The starting design was a nanobody modelled against a NUDIX hydrolase from the Burkholderia cepacia complex.

Target: MKERATVLCRRGDRILLVARLNARWALPGGKPRPGEPLRDAARRELLEETGLVCGHARHLFRIAGAHKLHHVFLADIAPDAIARPMNEIAHCAWIDAESLGSLNCSQPTPLIVELAFDWLRQPHLVPGVADLDVFAGIAA

Starting nanobody: EVQLVESGGGLVQAGGSLRLFCAASGFTVSSYTMAWLRQAPGKRREWVALISRGGYITYADSVKDRFTISRDNAKNTVSLQMNSLKPEDTAIYFCARFSISERSLWGQGTQVTVSS

In silico complex, binder last:
């Protein structure tokens, strides 16, 4: 299964989504280049798609989509940084996570956001999503 | 008063099948993302299968094509059909509920043991 670096940028209850022209909304991200660590791919794709510079990309978990294994990273970005659509991206928007059900999103974007919010609400809390992601291993 | 109760676990020979059930009370399963997870002895808990509130389904690679998650809205249950069971599937299986704004809800788990 092909691997994808999938990037969560969060400001409170809002998350950053991108869309190509006439396409479904998705989290920023893409495939790693040959030999490229997934964390580096996360930072590169965020910059290429949105112009955002990521200070640190924290791996949260991985989850299988239909055709890709999503490695989900939380991006550390400046609170006032401005995202703008770049390269093949036509639209960027900060979307209230609770509103994802009303958007035409690619799968598994809404699921990833749900799991990420649960993970971030309960970091290091043993009975939760965080324990489920250890074997996902950036190191693997 | 919200809770999840798993059932259907047990001892089965390799190659066999089991069906797990997760009964929900206090909420409607179709309104939430529901999942099965498992924890083997000495290992961390891992994803097995998820069904989103919108009906999107995903499986861990290790169970894909052998396990099937489904929802029964009339009975307010989520089930996991497990076929072609392997010793590596031995674990405690947990049902869980996820959403954006609420803490995840977890059942107590049901033991599945697959013997050679």
């Amino acid at each position: 299964m092909k691997e994808r670096a999938t990037v969560l940028c969060r400001r409170g209850d809002r998350i950053l989504l991108v869309a190509r022209l006439n396409a479904r909304w998705a989290l920023p991200g893409g495939k790693p280049r040959p030999g490229e660590p997934l964390r580096d791919a996360a930072r590169r794709e965020l910059l290429e798609e949105t112009g955002l510079v990521c200070g640190h990309a924290r791996h949260l978990f991985r989850i299988a989509g239909a055709h890709k294994l999503h490695h989900v990273f939380l991006a550390d970005i400046a609170p006032d940084a401005i995202a703008r659509p770049m390269n093949e991206i036509a639209h960027c928007a900060w979307i209230d996570a609770e509103s994802l059900g009303s958007l035409n999103c690619s799968q598994p974007t809404p699921l990833i956001v749900e799991l990420a919010f649960d993970w971030l609400r309960q970091p290091h809390l043993v009975p939760g999503v965080a324990d489920l992601d250890v074997f996902a291993g950036i190191a693997a | 008063e919200v809770q999840l109760v798993e059932s259907g676990g047990g001892l089965v020979q390799a190659g066999g099948s089991l069906r797990l059930f997760c009964a929900a009370s206090g909420f409607t399963v179709s309104s939430y993302t529901m999942a099965w997870l498992r924890q083997a002895p000495g290992k961390r808990r891992e994803w097995v299968a998820l069904i989103s509130r919108g009906g999107y389904i995903t499986y861990a690679d290790s169970v894909k094509d052998r396990f099937t998650i489904s929802r029964d809205n009339a009975k307010n249950t989520v089930s996991l059909q497990m076929n072609s069971l392997k010793p590596e599937d031995t674990a405690i299986y947990f049902c869980a509920r996820f959403s954006i704004s609420e803490r995840s809800l977890w059942g107590q788990g049901t033991q599945v043991t697959v013997s050679s």

Both chains are numbered sequentially, without an antibody numbering scheme. The nanobody lay across a target helix, with W47, L50, Y56 and F98 covering the target's L111 and L115. In CDR3, I100 nestled against the target's A97, V113 and F117, while neighboring residues hydrogen-bonded to its E98, D118 and R121. All structures and binding outcomes here were computed, and none was checked by experiment. Each candidate was built from and compared with the template, the best design up to that point.

The first candidate, G54N/T58N, was predicted to bind much more weakly. Position 54 made no lasting contact either way, and N58 kept threonine's hydrogen bond to the backbone of target A64. Nearby, however, L50 lost target L115 and Y56 lost its bond to target A66, suggesting that CDR2 sat less well.

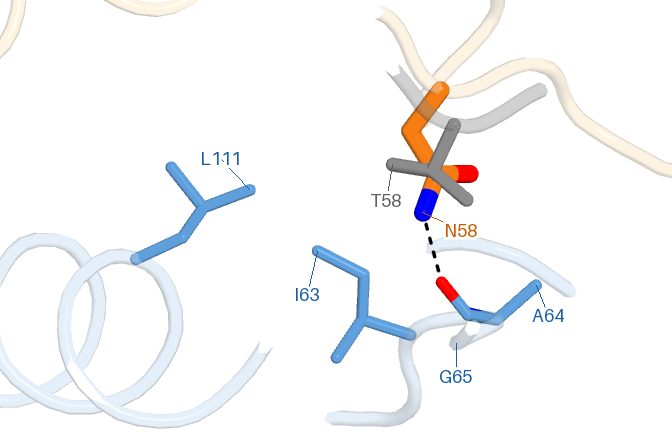
T58N beside target I63, A64, G65 and L111, with the old side chain gray, the new one orange and target residues blue. In every panel, a dashed line is a polar contact in that particular model; the text follows the consensus of the predictions, so the two can differ.

T58I/I100E was far less likely to bind, by the model, which could not place it reliably. Isoleucine lacks the hydroxyl of T58, and glutamate would put a negative charge in the largely nonpolar niche of I100, near target E98 and E114. Either could have been responsible.

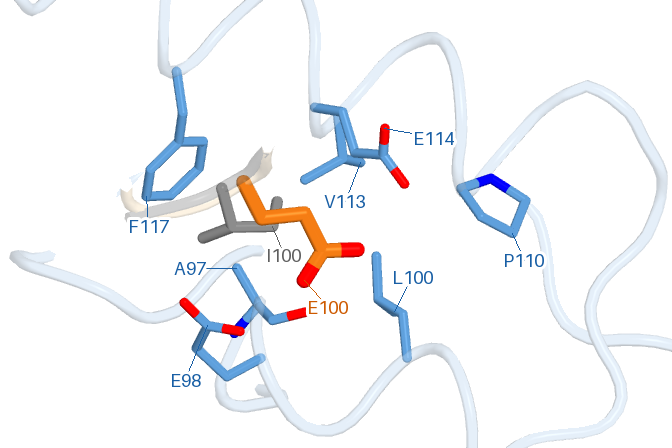
I100E overlaid on the template's pose, with target A97, E98, V113, E114 and F117.

L50V/S101A was predicted to improve binding and became the template. In CDR2, the smaller valine kept target L111 but gave up I63 and L115. In CDR3, alanine lost serine's hydrogen bonds to target E98. These losses do not explain the gain, though they suggest that those contacts were dispensable.

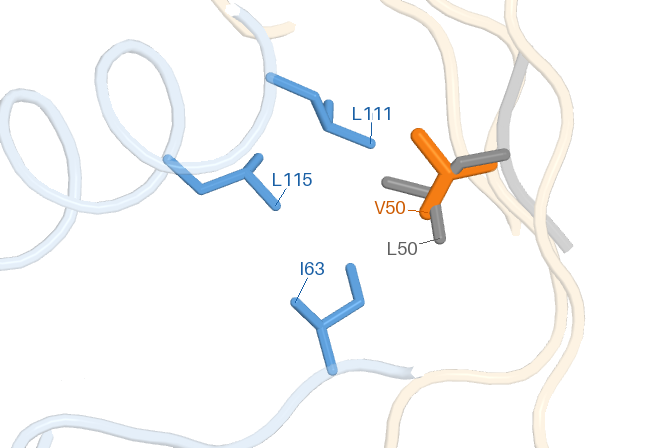
L50V with target I63, L111 and L115.

Y56G/Y59F was predicted to destabilize the complex severely. Y56 had rested on target Q107, P108 and L111, whereas Y59 only grazed A64. Glycine removed the ring and may have loosened CDR2, but no dependable structure emerged to test that idea.

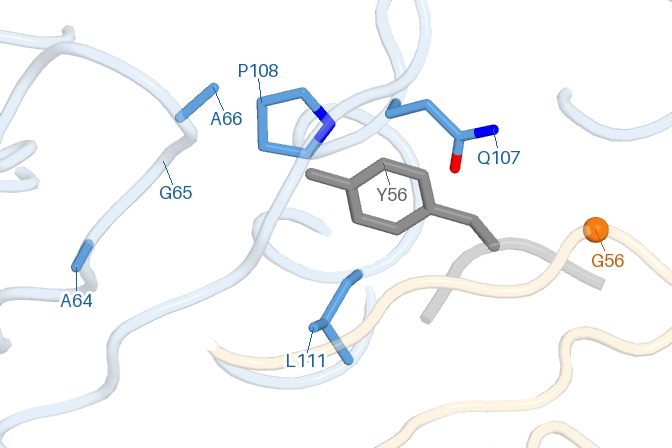
Y56G with target A64, G65, A66, Q107, P108 and L111.

With A101G/S104P, binding became much less likely in the model. A101 had contributed little contact, but S104 had bonded to target D118 through both backbone and side chain. Proline has neither an amide hydrogen nor a hydroxyl to offer, a plausible cause, although the candidate's placement was uncertain.

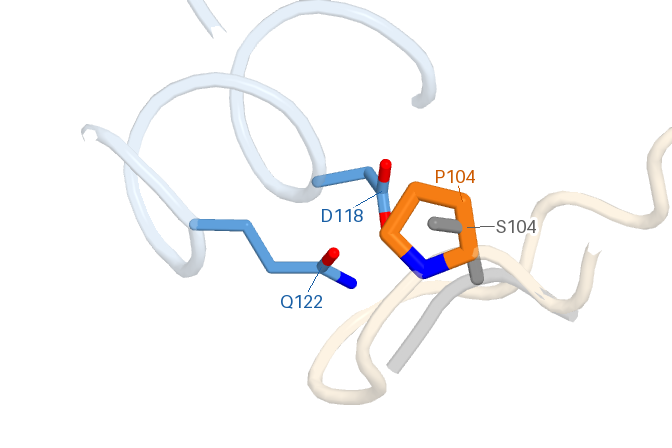
S104P overlaid on the template's pose, with target D118 and Q122.

S99D/I100M was predicted to impair binding greatly and yielded no trustworthy arrangement. S99 had brushed target E114 and R121, so aspartate may have been repelled by the glutamate. Methionine, though nonpolar, may also have fitted the neighboring niche less well than branched isoleucine.

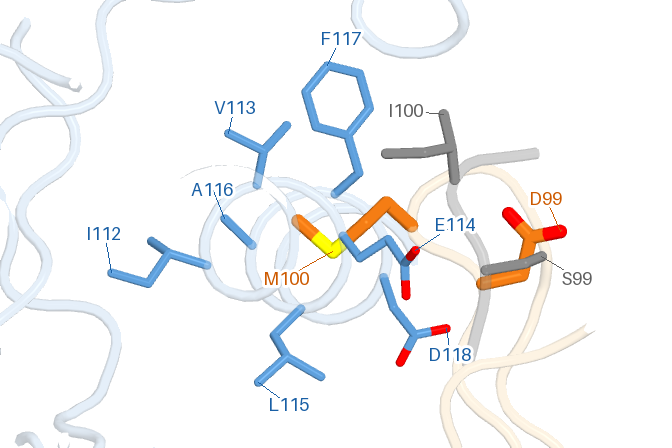
S99D/I100M overlaid on the template's pose, with target residues I112 through D118.

Much weaker binding was also predicted for F98W/R103F. F98 had lain against target L115 and D118, and R103 against Q122. The nanobody now docked differently, with W98 on target F61, I63 and L115, and F103 just reaching I63. The original arrangement perhaps could not accommodate the new rings.

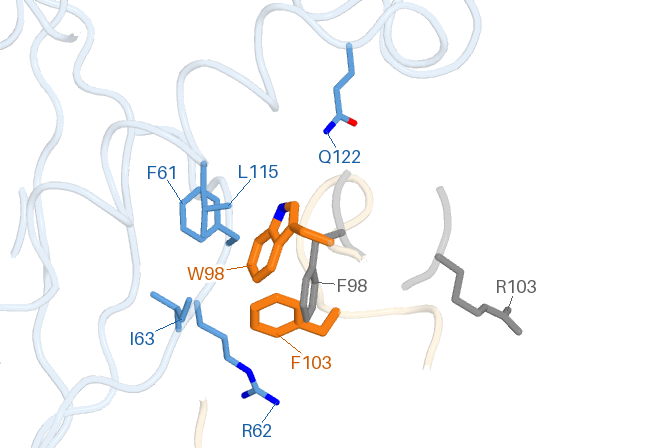
F98W/R103F with the template overlaid on the new pose, among target F61, R62, I63, L115 and Q122.

T58P/S104G was predicted to destabilize the complex strongly. Proline traded threonine's contact with target I63 and bond to A64 for contact with L111. Glycine kept the backbone bond to target D118 but lost the side-chain one. Both swaps removed a bonding hydroxyl, so their effects could not be separated.

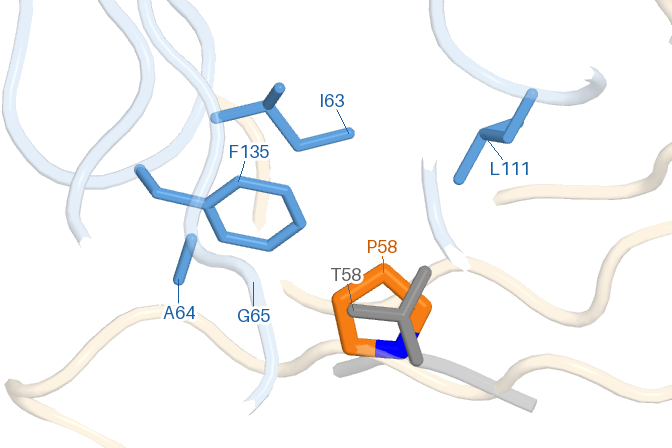
T58P with target I63, A64, G65, L111 and F135.

R53K/S99M was predicted to bind more weakly. Lysine lost arginine's light touch on target E114, while methionine skimmed E114 and R121 much as serine had. Such small contact changes left the decline unexplained.

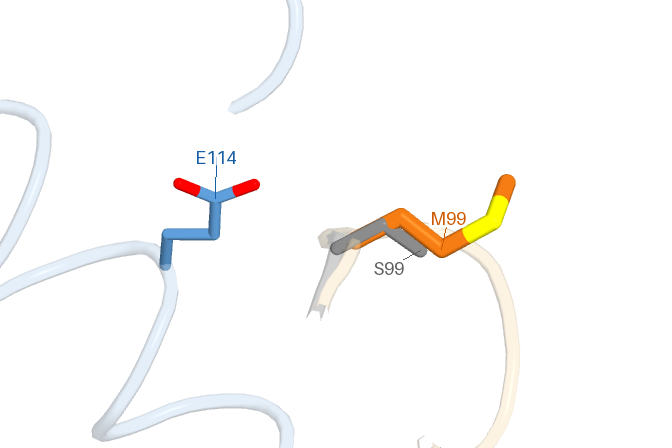
S99M beside target E114.

F98V/A101K was predicted to stabilize the complex and became the new template. Valine retained target L115 and D118 and added E114, while lysine formed a salt bridge to target E98, which alanine had hardly reached. The nanobody shifted, and framework R44 gained hydrogen bonds to target H59 and L60, although Y56 lost target A66 and P108, and I100 lost V113. Charge pairing and a closer fit of the smaller residue may both have helped.

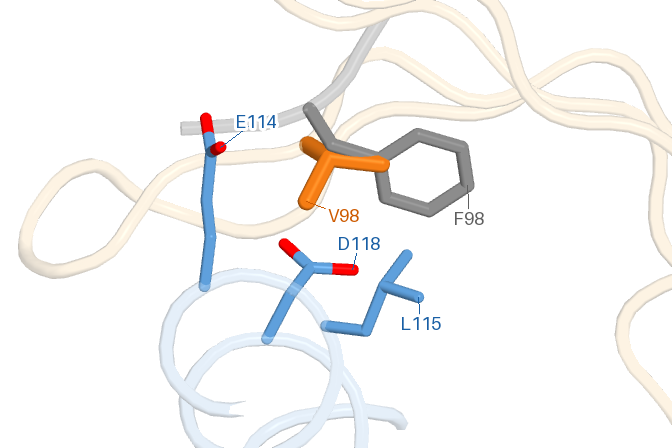
F98V with target E114, L115 and D118.

The model rated T58G/R97S far less likely to bind and found no convincing way to dock it. Glycine removed the side chain that had met target I63, and serine removed a positive charge at the edge of target D118. Either loss might have mattered.

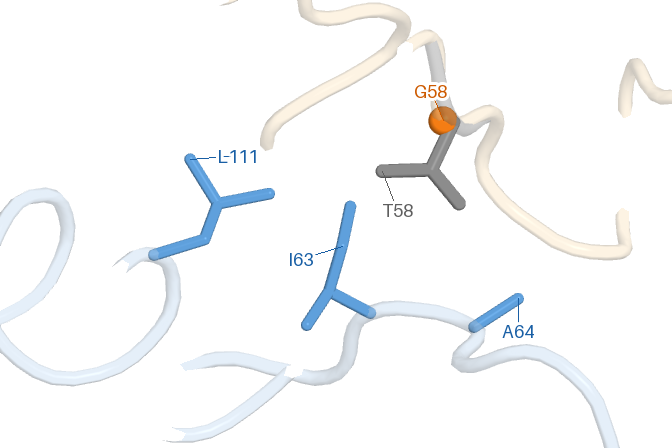
T58G overlaid on the template's pose, with target I63, A64 and L111.

Y56P/Y59V left predicted binding about the same, and the template was kept. Proline gave up tyrosine's contacts with target Q107 and L111, and position 59 stayed peripheral. V50 also lost target L111 and T58 its bond to A64, while S104 gained contact with target Q122. Evidently neither the Y56 ring nor that bond was essential in this template.

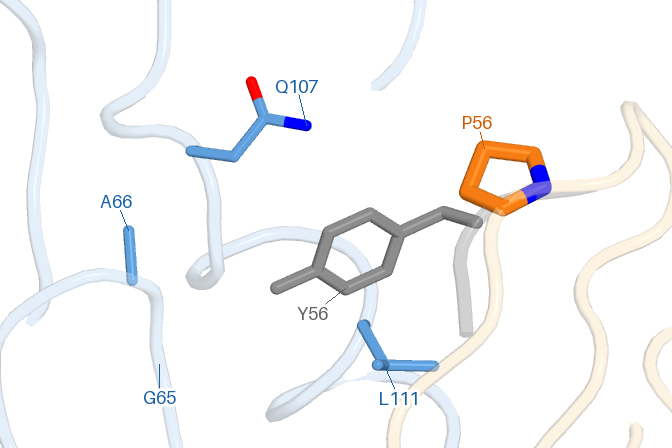
Y56P with target G65, A66, Q107 and L111.

T33V/S99G was predicted to impair binding sharply, leaving the nanobody's position unresolved. Valine resembles threonine in shape but cannot make the hydrogen bond from CDR1 to target E114. Glycine may also have slackened the backbone at 99, which in this template bonded to target D118 and R121.

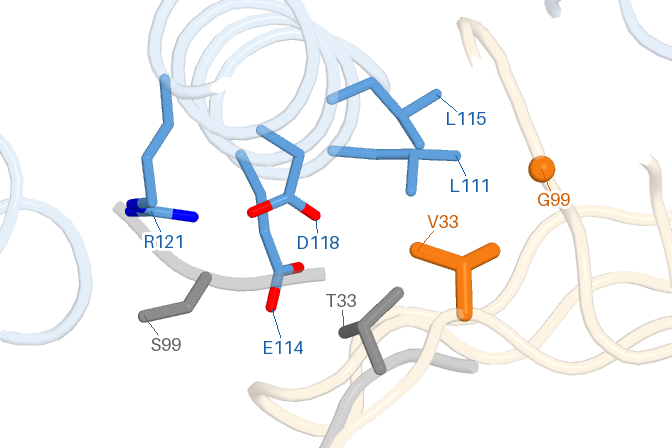
T33V/S99G with target L111, E114, L115, D118 and R121.

For K101D/E102S, the model indicated far weaker binding and no reliable complex. Aspartate would replace the salt bridge to target E98 with repulsion. E102 had held target R121 through its backbone, which serine could in principle do, so the charge reversal seemed the likelier cause.

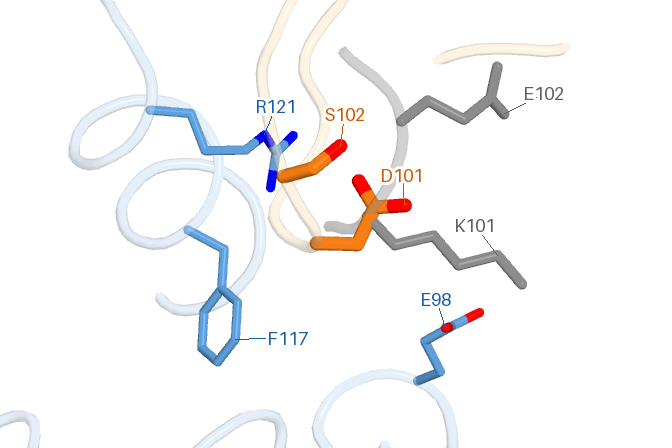
K101D/E102S overlaid on the template's pose, with target E98, F117 and R121.

Y56D/S99I was much less likely to bind, by the model. Aspartate kept target Q107 but not L111, and isoleucine lost the backbone bonds from 99 to target D118 and R121. As the nanobody shifted, E102 lost its bond to R121 and S104 its bond to the D118 backbone. Since Y56 had been replaced once without penalty, disruption of CDR3 was the more plausible explanation.

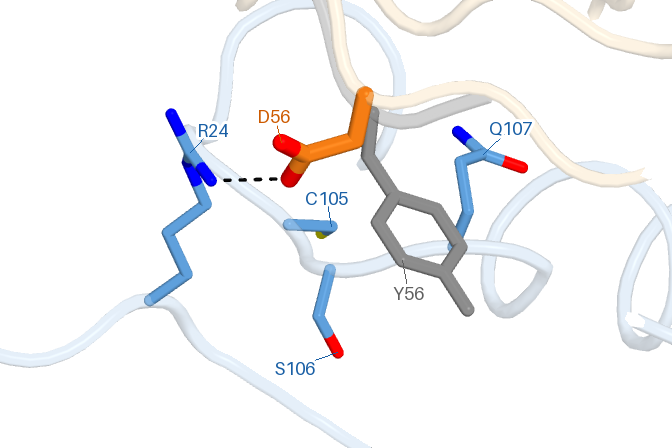
Y56D with the template overlaid on the new pose, beside target R24, C105, S106 and Q107.

The best design overall carried L50V/F98V/S101K. It was predicted to bind much more tightly than the starting nanobody, with a confidently modelled interface.

Final nanobody: EVQLVESGGGLVQAGGSLRLFCAASGFTVSSYTMAWLRQAPGKRREWVAVISRGGYITYADSVKDRFTISRDNAKNTVSLQMNSLKPEDTAIYFCARVSIKERSLWGQGTQVTVSS

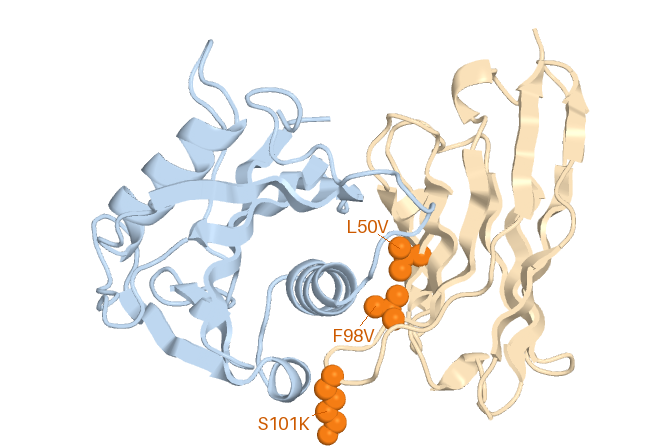
The final complex, with the target pale blue, the nanobody pale orange and the changed side chains as orange spheres.

For this target, the predictions favor a CDR3 that combines compact nonpolar side chains with well-placed polar groups: valine at 98 against target L115, isoleucine at 100 against A97 and F117, and lysine at 101 paired with E98. Backbone bonds from nanobody residues 99, 100 and 102 hold target R121. They also favor retaining the small hydroxyl residues T33, facing target E114; T58, beside target I63 and A64; and S99 and S104, near target D118. Valine suffices at 50, over target L111 and L115, while 56 and 59 can tolerate some change.

The framework supplied further modelled contacts that no swap tested. W47 covered target F61, L115 and W119; L37, F94 and W106 met target L125; and R44, R45 and D61 formed salt bridges with target D133, D131 and R62, respectively.

The predictions argue against acidic residues at 99 to 101, near the target's glutamates, against larger side chains at 98 or 99, and against glycine or proline at 58 or in CDR3. Because every swap was made alongside another, these preferences remain inferences about individual positions.